Interface edits in a nanobody designed against a thiamine-binding protein domain

The target is a thiamine-binding protein domain-containing protein from Bacillota.

Target sequence: MPVVEVKVLPIGTDEASISSYIRDCYAIADSAIGVNVTLTPTSTILEGSLANIFPVVEAMHRSPFYHGADRVVTTMTIDDRQDKPLDMVSLVTSVISDDALL

Starting nanobody (VHH) binder, numbered sequentially along the chain: EVQLVESGGGVVQPGGSLRLSCVASRIDLSKFELAWYRQTPGNQRDWLATILSTGIIIYADSVKGRFTVSRDNAKNTVYLQMNSLRPEDTALYYCRDNNYGYWGQGTLVTVSS

Predicted structure:
């Protein structure tokens, strides 16, 4: 199952409102069917099919414009593999890579 | 060519609810974006919510949690469910086609005791 990291950066907005834009983007993703959402300090992590994720990312990208932003830069990183199941927990575990830490 | 007709406005007490409808003609709602706006006298139209062609909805902070948008493709209609209405919600409510920029005529909502 794909794991997608999304970073939405509104440009030319009041700095006090940046967290409000991110909260709005998170709310969009959290209400989406078939997408599991995790908020990190720097990004929003989406787990699900790309068919379910891509429309959500489009809406997250467009949300700041409706809230008054003039320019938005959105980065997404898709981690997808066909030979093994993938989720956020297994990604972190494979990097840390030590069952002995249990 | 595109026609949008709003309805469901009226007078309601604070804390009350109303459901507005926007009936569209000559467009396929599954391919179009529609938005709800409102306007008070002497002011510009304020954006409230947009429903994307995919069905995902984006809300303004001022109405999030109180207003809900839905769509019925079989009736070619977009709805605005307004709950917990306040006197400051008194306005003329419009729907807009974001693809071609057509507006409806508006429906008046008055919130007063």
């Amino acid at each position: 199952m794909p794991v997608v990291e999304v970073k939405v950066l509104p440009i030319g907005t009041d700095e006090a409102s940046i967290s409000s834009y991110i909260r709005d983007c998170y709310a969009i993703a959290d209400s989406a069917i078939g997408v599991n959402v995790t908020l990190t300090p720097t990004s929003t992590i989406l787990e699900g099919s790309l068919a379910n994720i891509f429309p959500v990312v489009e809406a997250m990208h467009r949300s700041p414009f409706y809230h008054g932003a003039d320019r938005v830069v959105t980065t997404m990183t898709i981690d997808d593999r066909q030979d093994k199941p993938l989720d956020m927990v297994s990604l972190v575990t494979s990097v840390i890579s030590d069952d002995a830490l249990l | 060519e595109v026609q949008l007709v709003e309805s469901g406005g009226g007078v309601v007490q604070p804390g009350g609810s109303l459901r507005l409808s926007c009936v569209a003609s000559r467009i396929d709602l599954s391919k179009f974006e529609l938005a709800w706006y409102r306007q008070t006298p002497g002011n510009q139209r304020d954006w409230l919510a947009t429903i994307l062609s995919t069905g995902i909805i984006i809300y303004a902070d001022s109405v999030k949690g109180r207003f809900t948008v839905s769509r019925d493709n079989a009736k070619n209609t977009v709805y605005l469910q307004m709950n917990s209405l306040r006197p400051e919600d008194t306005a003329l409510y419009y729907c807009r086609d974001n693809n071609y920029g057509y507006w409806g005529q508006g429906t008046l909502v008055t919130v007063s005791s």

All structures and changes in binding described here come from computation, not from measurement.

The T50D+L52H mutant's predicted affinity for the target decreases. In the parent sequence, meaning the best design so far, these CDR2 positions hold Thr50, which rests against target Tyr66, and Leu52, which rests against target Ala59. The mutant cannot be placed reliably on the target, so its contacts are unknown, but charged or polar groups may be poor partners for an aromatic ring and a methyl group.

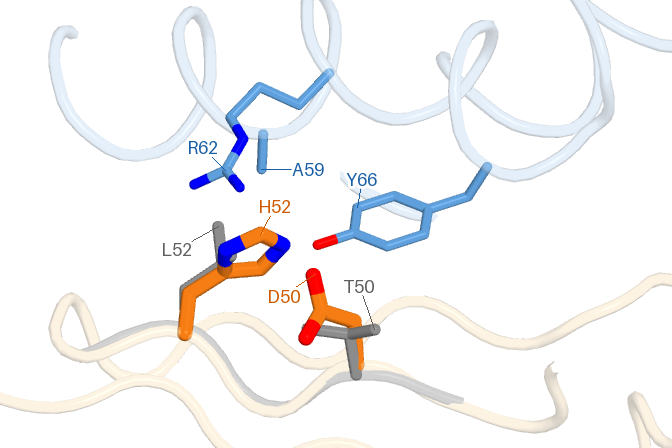
T50D+L52H overlaid on the parent pose, with old side chains in gray, new ones in orange, and target Ala59, Arg62 and Tyr66 in blue. In every panel, a dashed line is a polar contact in that particular model; some don't hold up in repeat predictions, and the text doesn't count them.

For T50W+Y59T, computed binding is weakened relative to the parent sequence. Binder Thr50 lies against target Tyr66, and binder Tyr59 forms a backbone hydrogen bond with target His67. No dependable complex emerges for the mutant. Tryptophan may be too bulky beside target Tyr66, although its effect cannot be separated from that of Y59T.

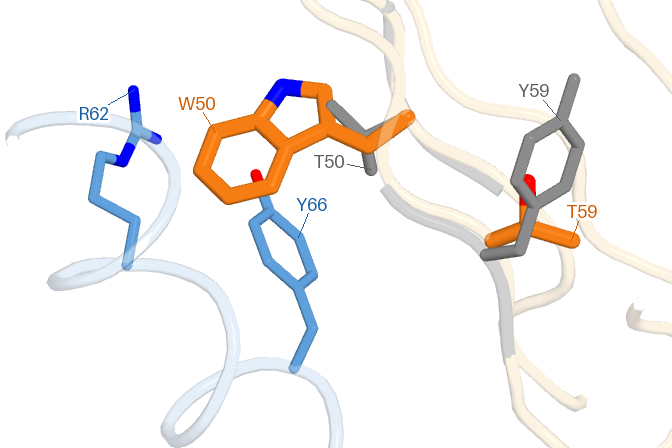
T50W+Y59T overlaid on the parent pose, beside target Arg62 and Tyr66.

Mutant E33V+T50L, modelled against the target, shows a loss in affinity. Glu33 in the binder's CDR1 forms a salt bridge with target Arg62 and a hydrogen bond with target Tyr66. The mutant's binding geometry is uncertain, but a valine side chain can make neither interaction, and T50L removes a hydroxyl near the same tyrosine. Either could contribute.

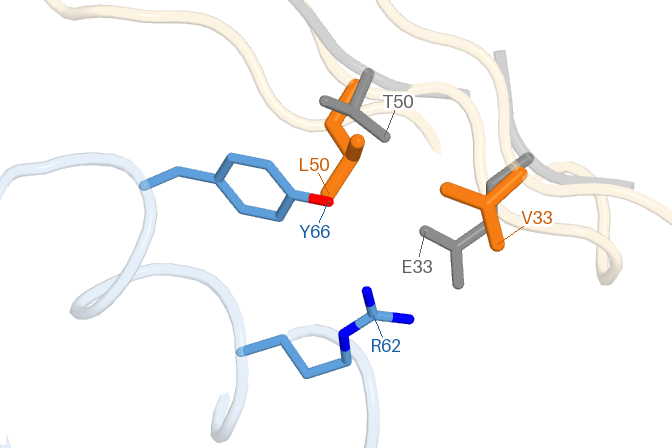
E33V+T50L superimposed on the parent pose, with target Arg62 and Tyr66.

Relative to the parent sequence, L52Q+I56L makes the predicted interaction weaker. Binder Leu52 touches target Ala59, while binder Ile56 covers target Pro55, Val56 and Ala59. Glutamine brings a polar amide to this nonpolar patch, and leucine branches differently from isoleucine. Both might spoil the fit, though the model is too uncertain to show how.

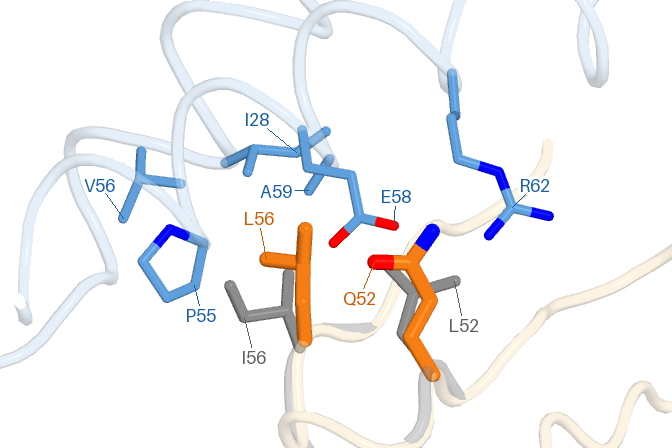
L52Q+I56L overlaid on the parent pose, near target Ile28, Pro55, Val56 and Ala59.

The E33D+I56L mutant's computed affinity decreases, and its position on the target is unresolved. Aspartate keeps the charge of binder Glu33 but is one methylene shorter, so it may fall short of target Arg62 and Tyr66. The loss could equally come from I56L, which reshapes the side chain lying on target Pro55, Val56 and Ala59.

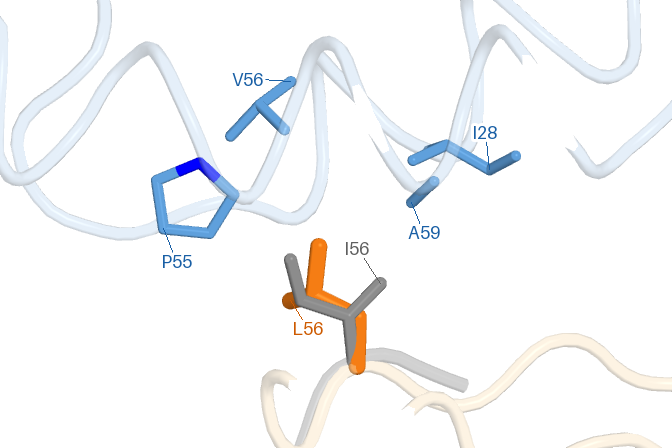
I56L with target Ile28, Pro55, Val56 and Ala59.

For L52W+N98W, predicted binding is weakened. In the parent sequence, Leu52 meets target Ala59, and Asn98 of CDR3 hydrogen-bonds to target Tyr66. The mutant has no well-defined bound arrangement. Two large indole rings may crowd the target helix, and the amide that serves the tyrosine is gone.

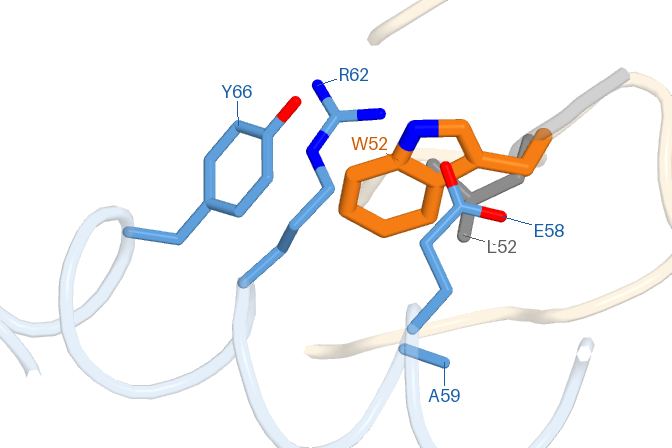
L52W laid onto the parent pose, with target Glu58, Ala59, Arg62 and Tyr66.

Mutant L52F+Y100N, modelled against the target, shows a gain in affinity and becomes the parent sequence. Where binder Leu52 reaches only target Ala59, Phe52 contacts target Ile28, Ala59, Ser63 and Tyr66. The binder shifts: its Glu33 now lies against target Arg62 and Tyr66, its Ala35 meets that tyrosine, and its Ile56 leaves target Pro55, Val56 and Ala59. Binder position 100 makes no lasting contact before or after, so the broad phenyl ring is a plausible cause, but neither edit is tested alone.

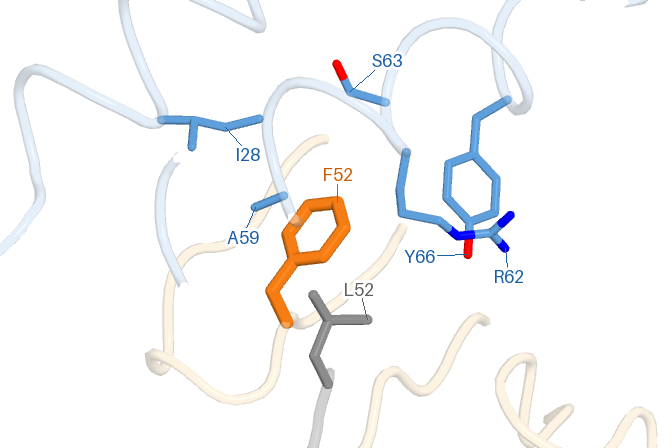
L52F among target Ile28, Ala59, Arg62, Ser63 and Tyr66.

Relative to this parent sequence, F52V+I56N makes the predicted interaction much weaker. Valine is probably too small to span the surface that binder Phe52 covers, from target Ile28 to Tyr66. Asparagine replaces the hydrocarbon of binder Ile56, which in the shifted pose lies on target Ile28 and Ala32. The mutant's own contacts cannot be assigned.

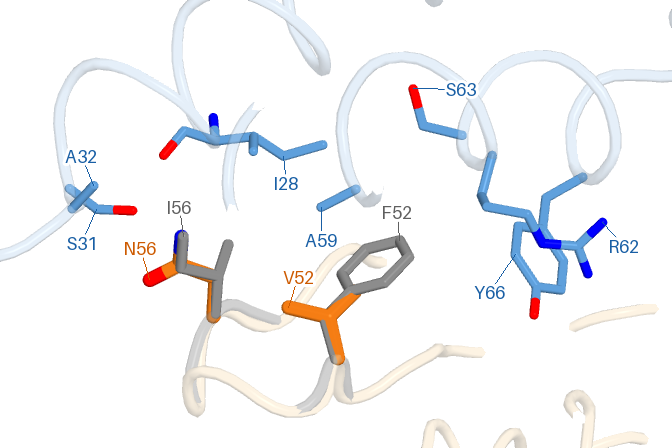
F52V+I56N overlaid on the parent pose, near target Ile28, Ala32, Ala59 and Tyr66.

The I56E+I58V mutant's predicted affinity decreases sharply, and no reliable complex is obtained. Both binder isoleucines touch target Ile28, with Ile56 also reaching target Ala32, and Ile58 reaching target Asp24 and Ser63. A carboxylate is likely to be costly against nonpolar residues, and the shorter valine may leave a gap.

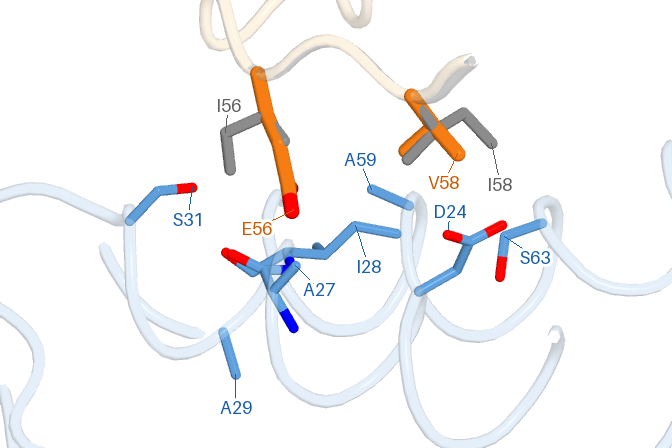
I56E+I58V superimposed on the parent pose, near target Asp24, Ile28, Ser31 and Ser63.

For A35V+N98Q, computed binding is essentially unchanged, and the parent sequence is retained. Binder Val35 touches target Tyr66 as Ala35 does. Binder Gln98 only grazes target Arg62 and Tyr66, giving up the hydrogen bond of Asn98. Binder Phe52 trades target Ser63 and Tyr66 for Arg62, and binder Glu33 loses its packing against that arginine. These changes, mostly losses, do not explain the neutral result.

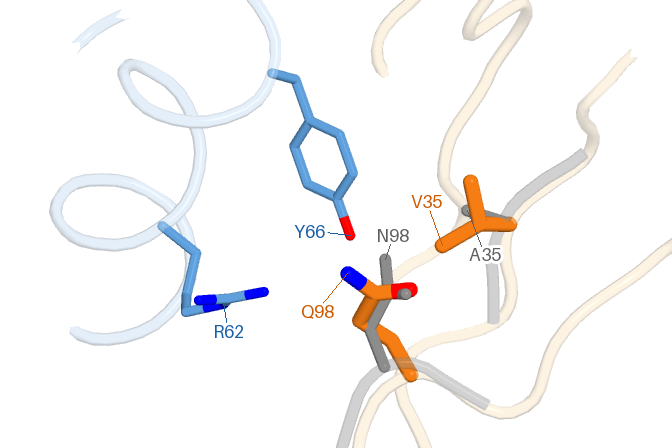
A35V+N98Q beside target Arg62 and Tyr66.

Mutant T50M+F52Y, modelled against the target, shows a large loss in affinity. Methionine is longer than binder Thr50, which already abuts target Tyr66. Tyrosine adds a hydroxyl to the ring that sits against target Ile28 and Ala59, where it may lack a hydrogen-bond partner. With the mutant's placement in doubt, both explanations remain conjecture.

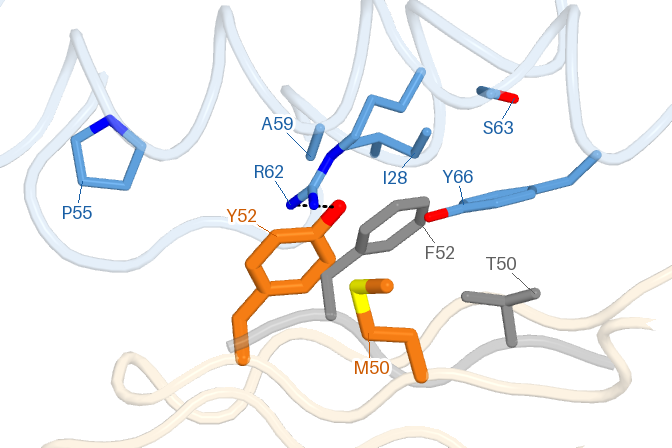
T50M+F52Y with target Ile28, Ala59, Ser63 and Tyr66.

Relative to the parent sequence, I56L+I58T makes the predicted interaction far weaker, leaving no trustworthy structure. The edits again alter both binder isoleucines on target Ile28, one in shape and the other in size and polarity. Every mutant containing I56L has fared worse, but always alongside another edit, so the leucine's share is unknown.

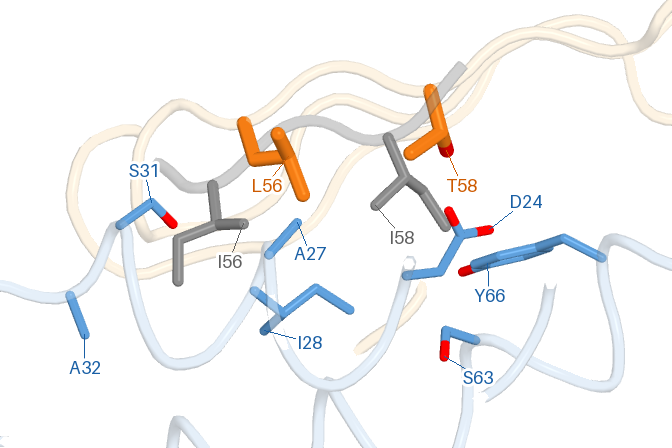
I56L+I58T with target Asp24, Ile28, Ala32 and Ser63.

The T54I+I58K mutant's computed affinity decreases greatly. Binder Thr54 touches target Pro55, and binder Ile58 fits among target Asp24, Ile28 and Ser63. Lysine could in principle pair with the aspartate, but the model settles on no clear arrangement. Losing the branched nonpolar side chain may outweigh any such attraction, and T54I may also contribute.

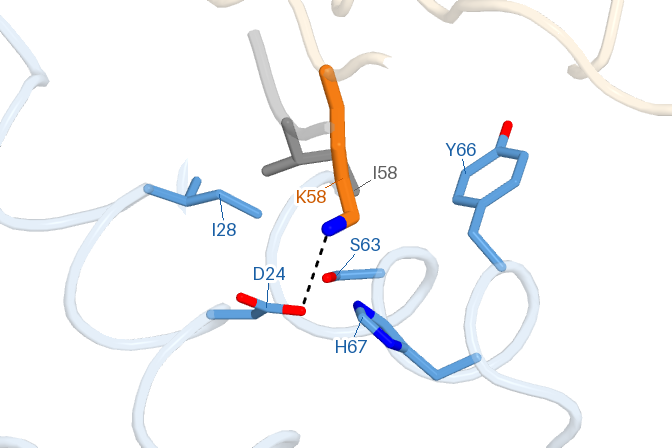
I58K with target Asp24, Ile28, Ser63, Tyr66 and His67.

For F32E+S53R, predicted binding is improved, and both edits enter the parent sequence. Binder Ser53 has no persistent contact, whereas Arg53 lies along target Pro55 and forms a salt bridge with target Glu58. Arginine suits such a site, having a hydrocarbon stem and a charged tip. This probably outweighs the lost packing of binder Asn98 on target Tyr66. Binder position 32 makes no stable contact as either residue, though an indirect effect is possible.

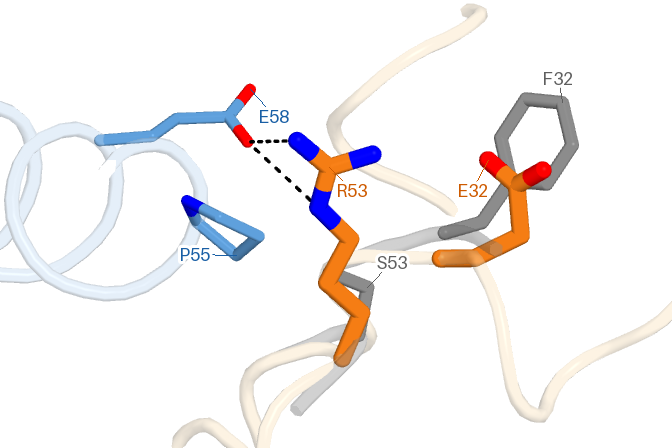
F32E+S53R with target Pro55 and Glu58.

Mutant R53S+I58S, modelled against the target, shows a large loss in affinity. Restoring binder Ser53 removes the contact with target Pro55 and the salt bridge with target Glu58. Binder Ser58 gains a hydrogen bond to target Asp24 but gives up the packing of Ile58 against target Asp24, Ile28, Ser63 and Tyr66. The new bond appears to be poor compensation for the combined losses.

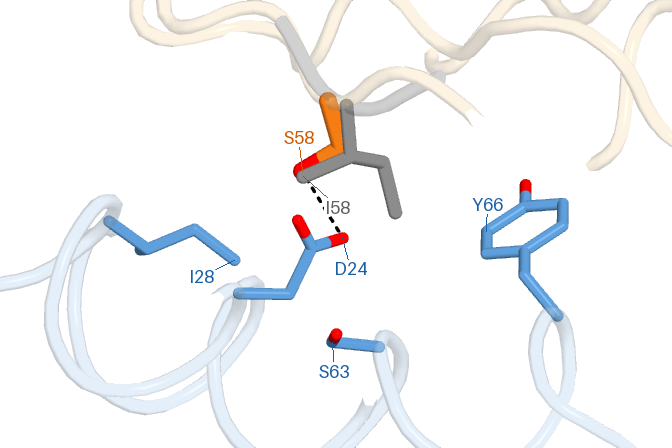
I58S with target Asp24, Ile28, Ser63 and Tyr66.

Relative to the parent sequence, E33F+N99P makes the predicted interaction much weaker. Binder Phe33 still touches target Arg62 but lacks the glutamate's salt bridge to it and hydrogen bond to target Tyr66. Binder Pro99 also meets target Arg62, whereas Asn99 only brushes target Glu58. The binder moves, its Arg53 leaves target Pro55, and its Asn98 no longer hydrogen-bonds to target Tyr66. Nonpolar contact seems unable to replace this polar network, and proline may also distort CDR3.

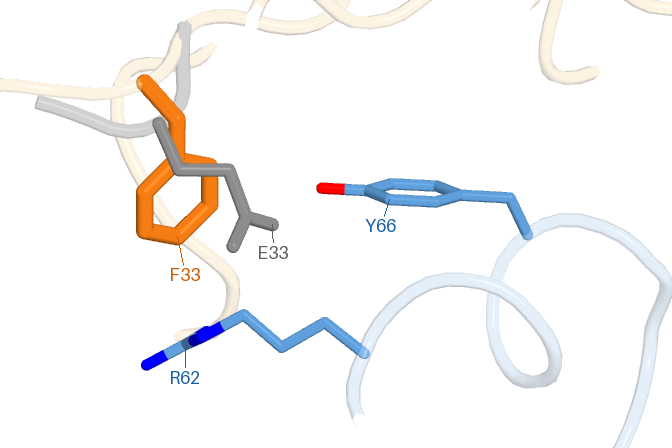
E33F beside target Arg62 and Tyr66.

The E33M+I58Y mutant's expected affinity decreases steeply. Methionine has roughly the reach of binder Glu33 but no carboxylate for target Arg62 and Tyr66. Tyrosine may overfill the space that binder Ile58 occupies among target Asp24, Ile28, Ser63 and Tyr66. The modelled complex is too uncertain to check either idea.

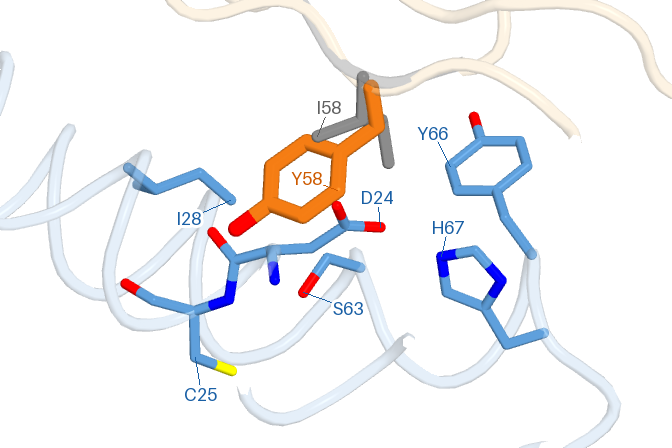
I58Y overlaid on the parent pose, near target Asp24, Ile28, Ser63 and Tyr66.

For R53L+N99E, computed binding is greatly weakened, and the binder's orientation is undetermined. Leucine cannot keep the salt bridge between binder Arg53 and target Glu58. N99E places a negative charge at a binder position that skirts the same glutamate, so together the edits may turn attraction into repulsion.

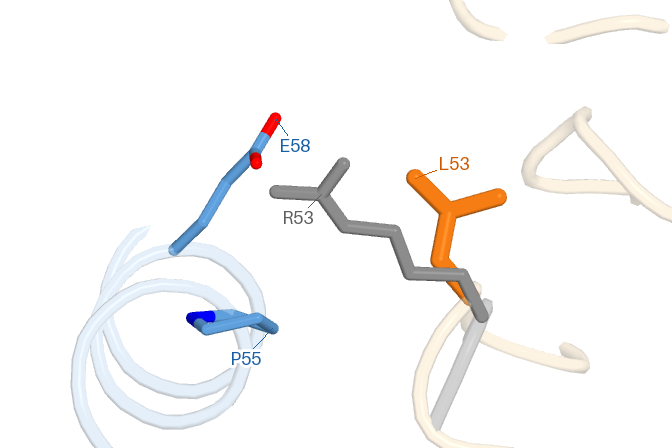
R53L beside target Pro55 and Glu58.

Mutant T54R+I56Y, modelled against the target, shows a gain in affinity and is carried forward. Binder Thr54 touches target Pro55 and Val56; Arg54 keeps the proline contact and adds hydrogen bonds to target Asn52 and the backbone of target Ala51. Binder Ile56 touches target Ile28 and Ser31; Tyr56 keeps both and extends to target Ala32, Pro55 and Val56. Binder Phe52 and Arg53 also gain packing against target Arg62 and Glu58, respectively. Both larger side chains plausibly help by widening the interface, though their effects are not separated.

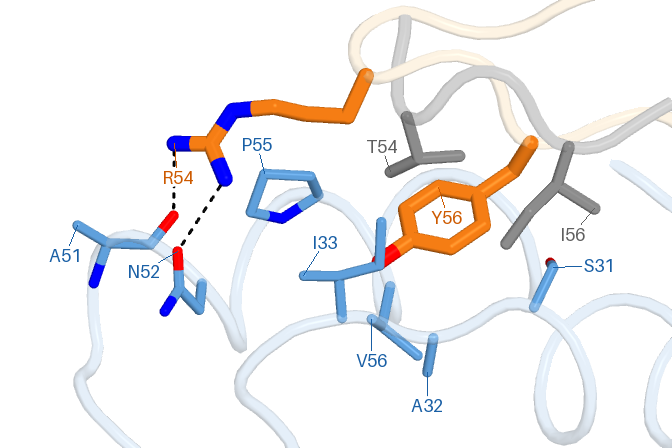
T54R+I56Y with target Ser31, Ala32, Ala51, Asn52, Pro55 and Val56.

The best design overall carries F32E+L52F+S53R+T54R+I56Y+Y100N. Its interface is modelled with confidence, and it is predicted to bind far better than the starting nanobody.

Final sequence: EVQLVESGGGVVQPGGSLRLSCVASRIDLSKEELAWYRQTPGNQRDWLATIFRRGYIIYADSVKGRFTVSRDNAKNTVYLQMNSLRPEDTALYYCRDNNNGYWGQGTLVTVSS

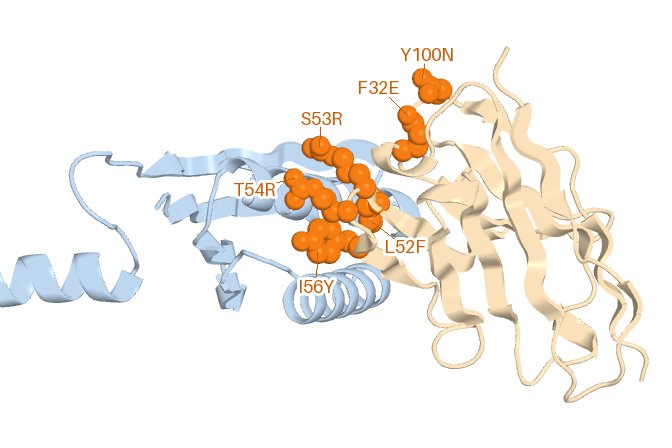
The whole final complex, with the target in pale blue, the binder in pale orange, and side chains that differ from the start as orange spheres.

The predictions favor a binder that covers this largely helical surface with CDR2 and surrounds target Tyr66 with binder Glu33, Ala35, Trp47, Thr50, Ile58 and Asn98. For packing, they favor phenylalanine at binder position 52 over target Ala59, tyrosine at 56 spanning target Ile28 and Val56, and isoleucine at 58 against target Ile28 and Ser63. For polar contacts, they favor long side chains: binder Glu33 for target Arg62 and Tyr66, binder Arg53 for target Glu58, and binder Arg54 for target Ala51 and Asn52.

The predictions disfavor replacing binder Glu33, Thr50 or Ile58, removing Arg53, exchanging Phe52 for valine or tyrosine, and placing asparagine or glutamate at binder position 56. Because every mutant pairs two edits, these preferences for single positions are inferences. Broadly, the favored designs enlarge selected CDR2 side chains to reach more of the target while preserving the hydrogen bonds and salt bridge at target Tyr66 and Arg62.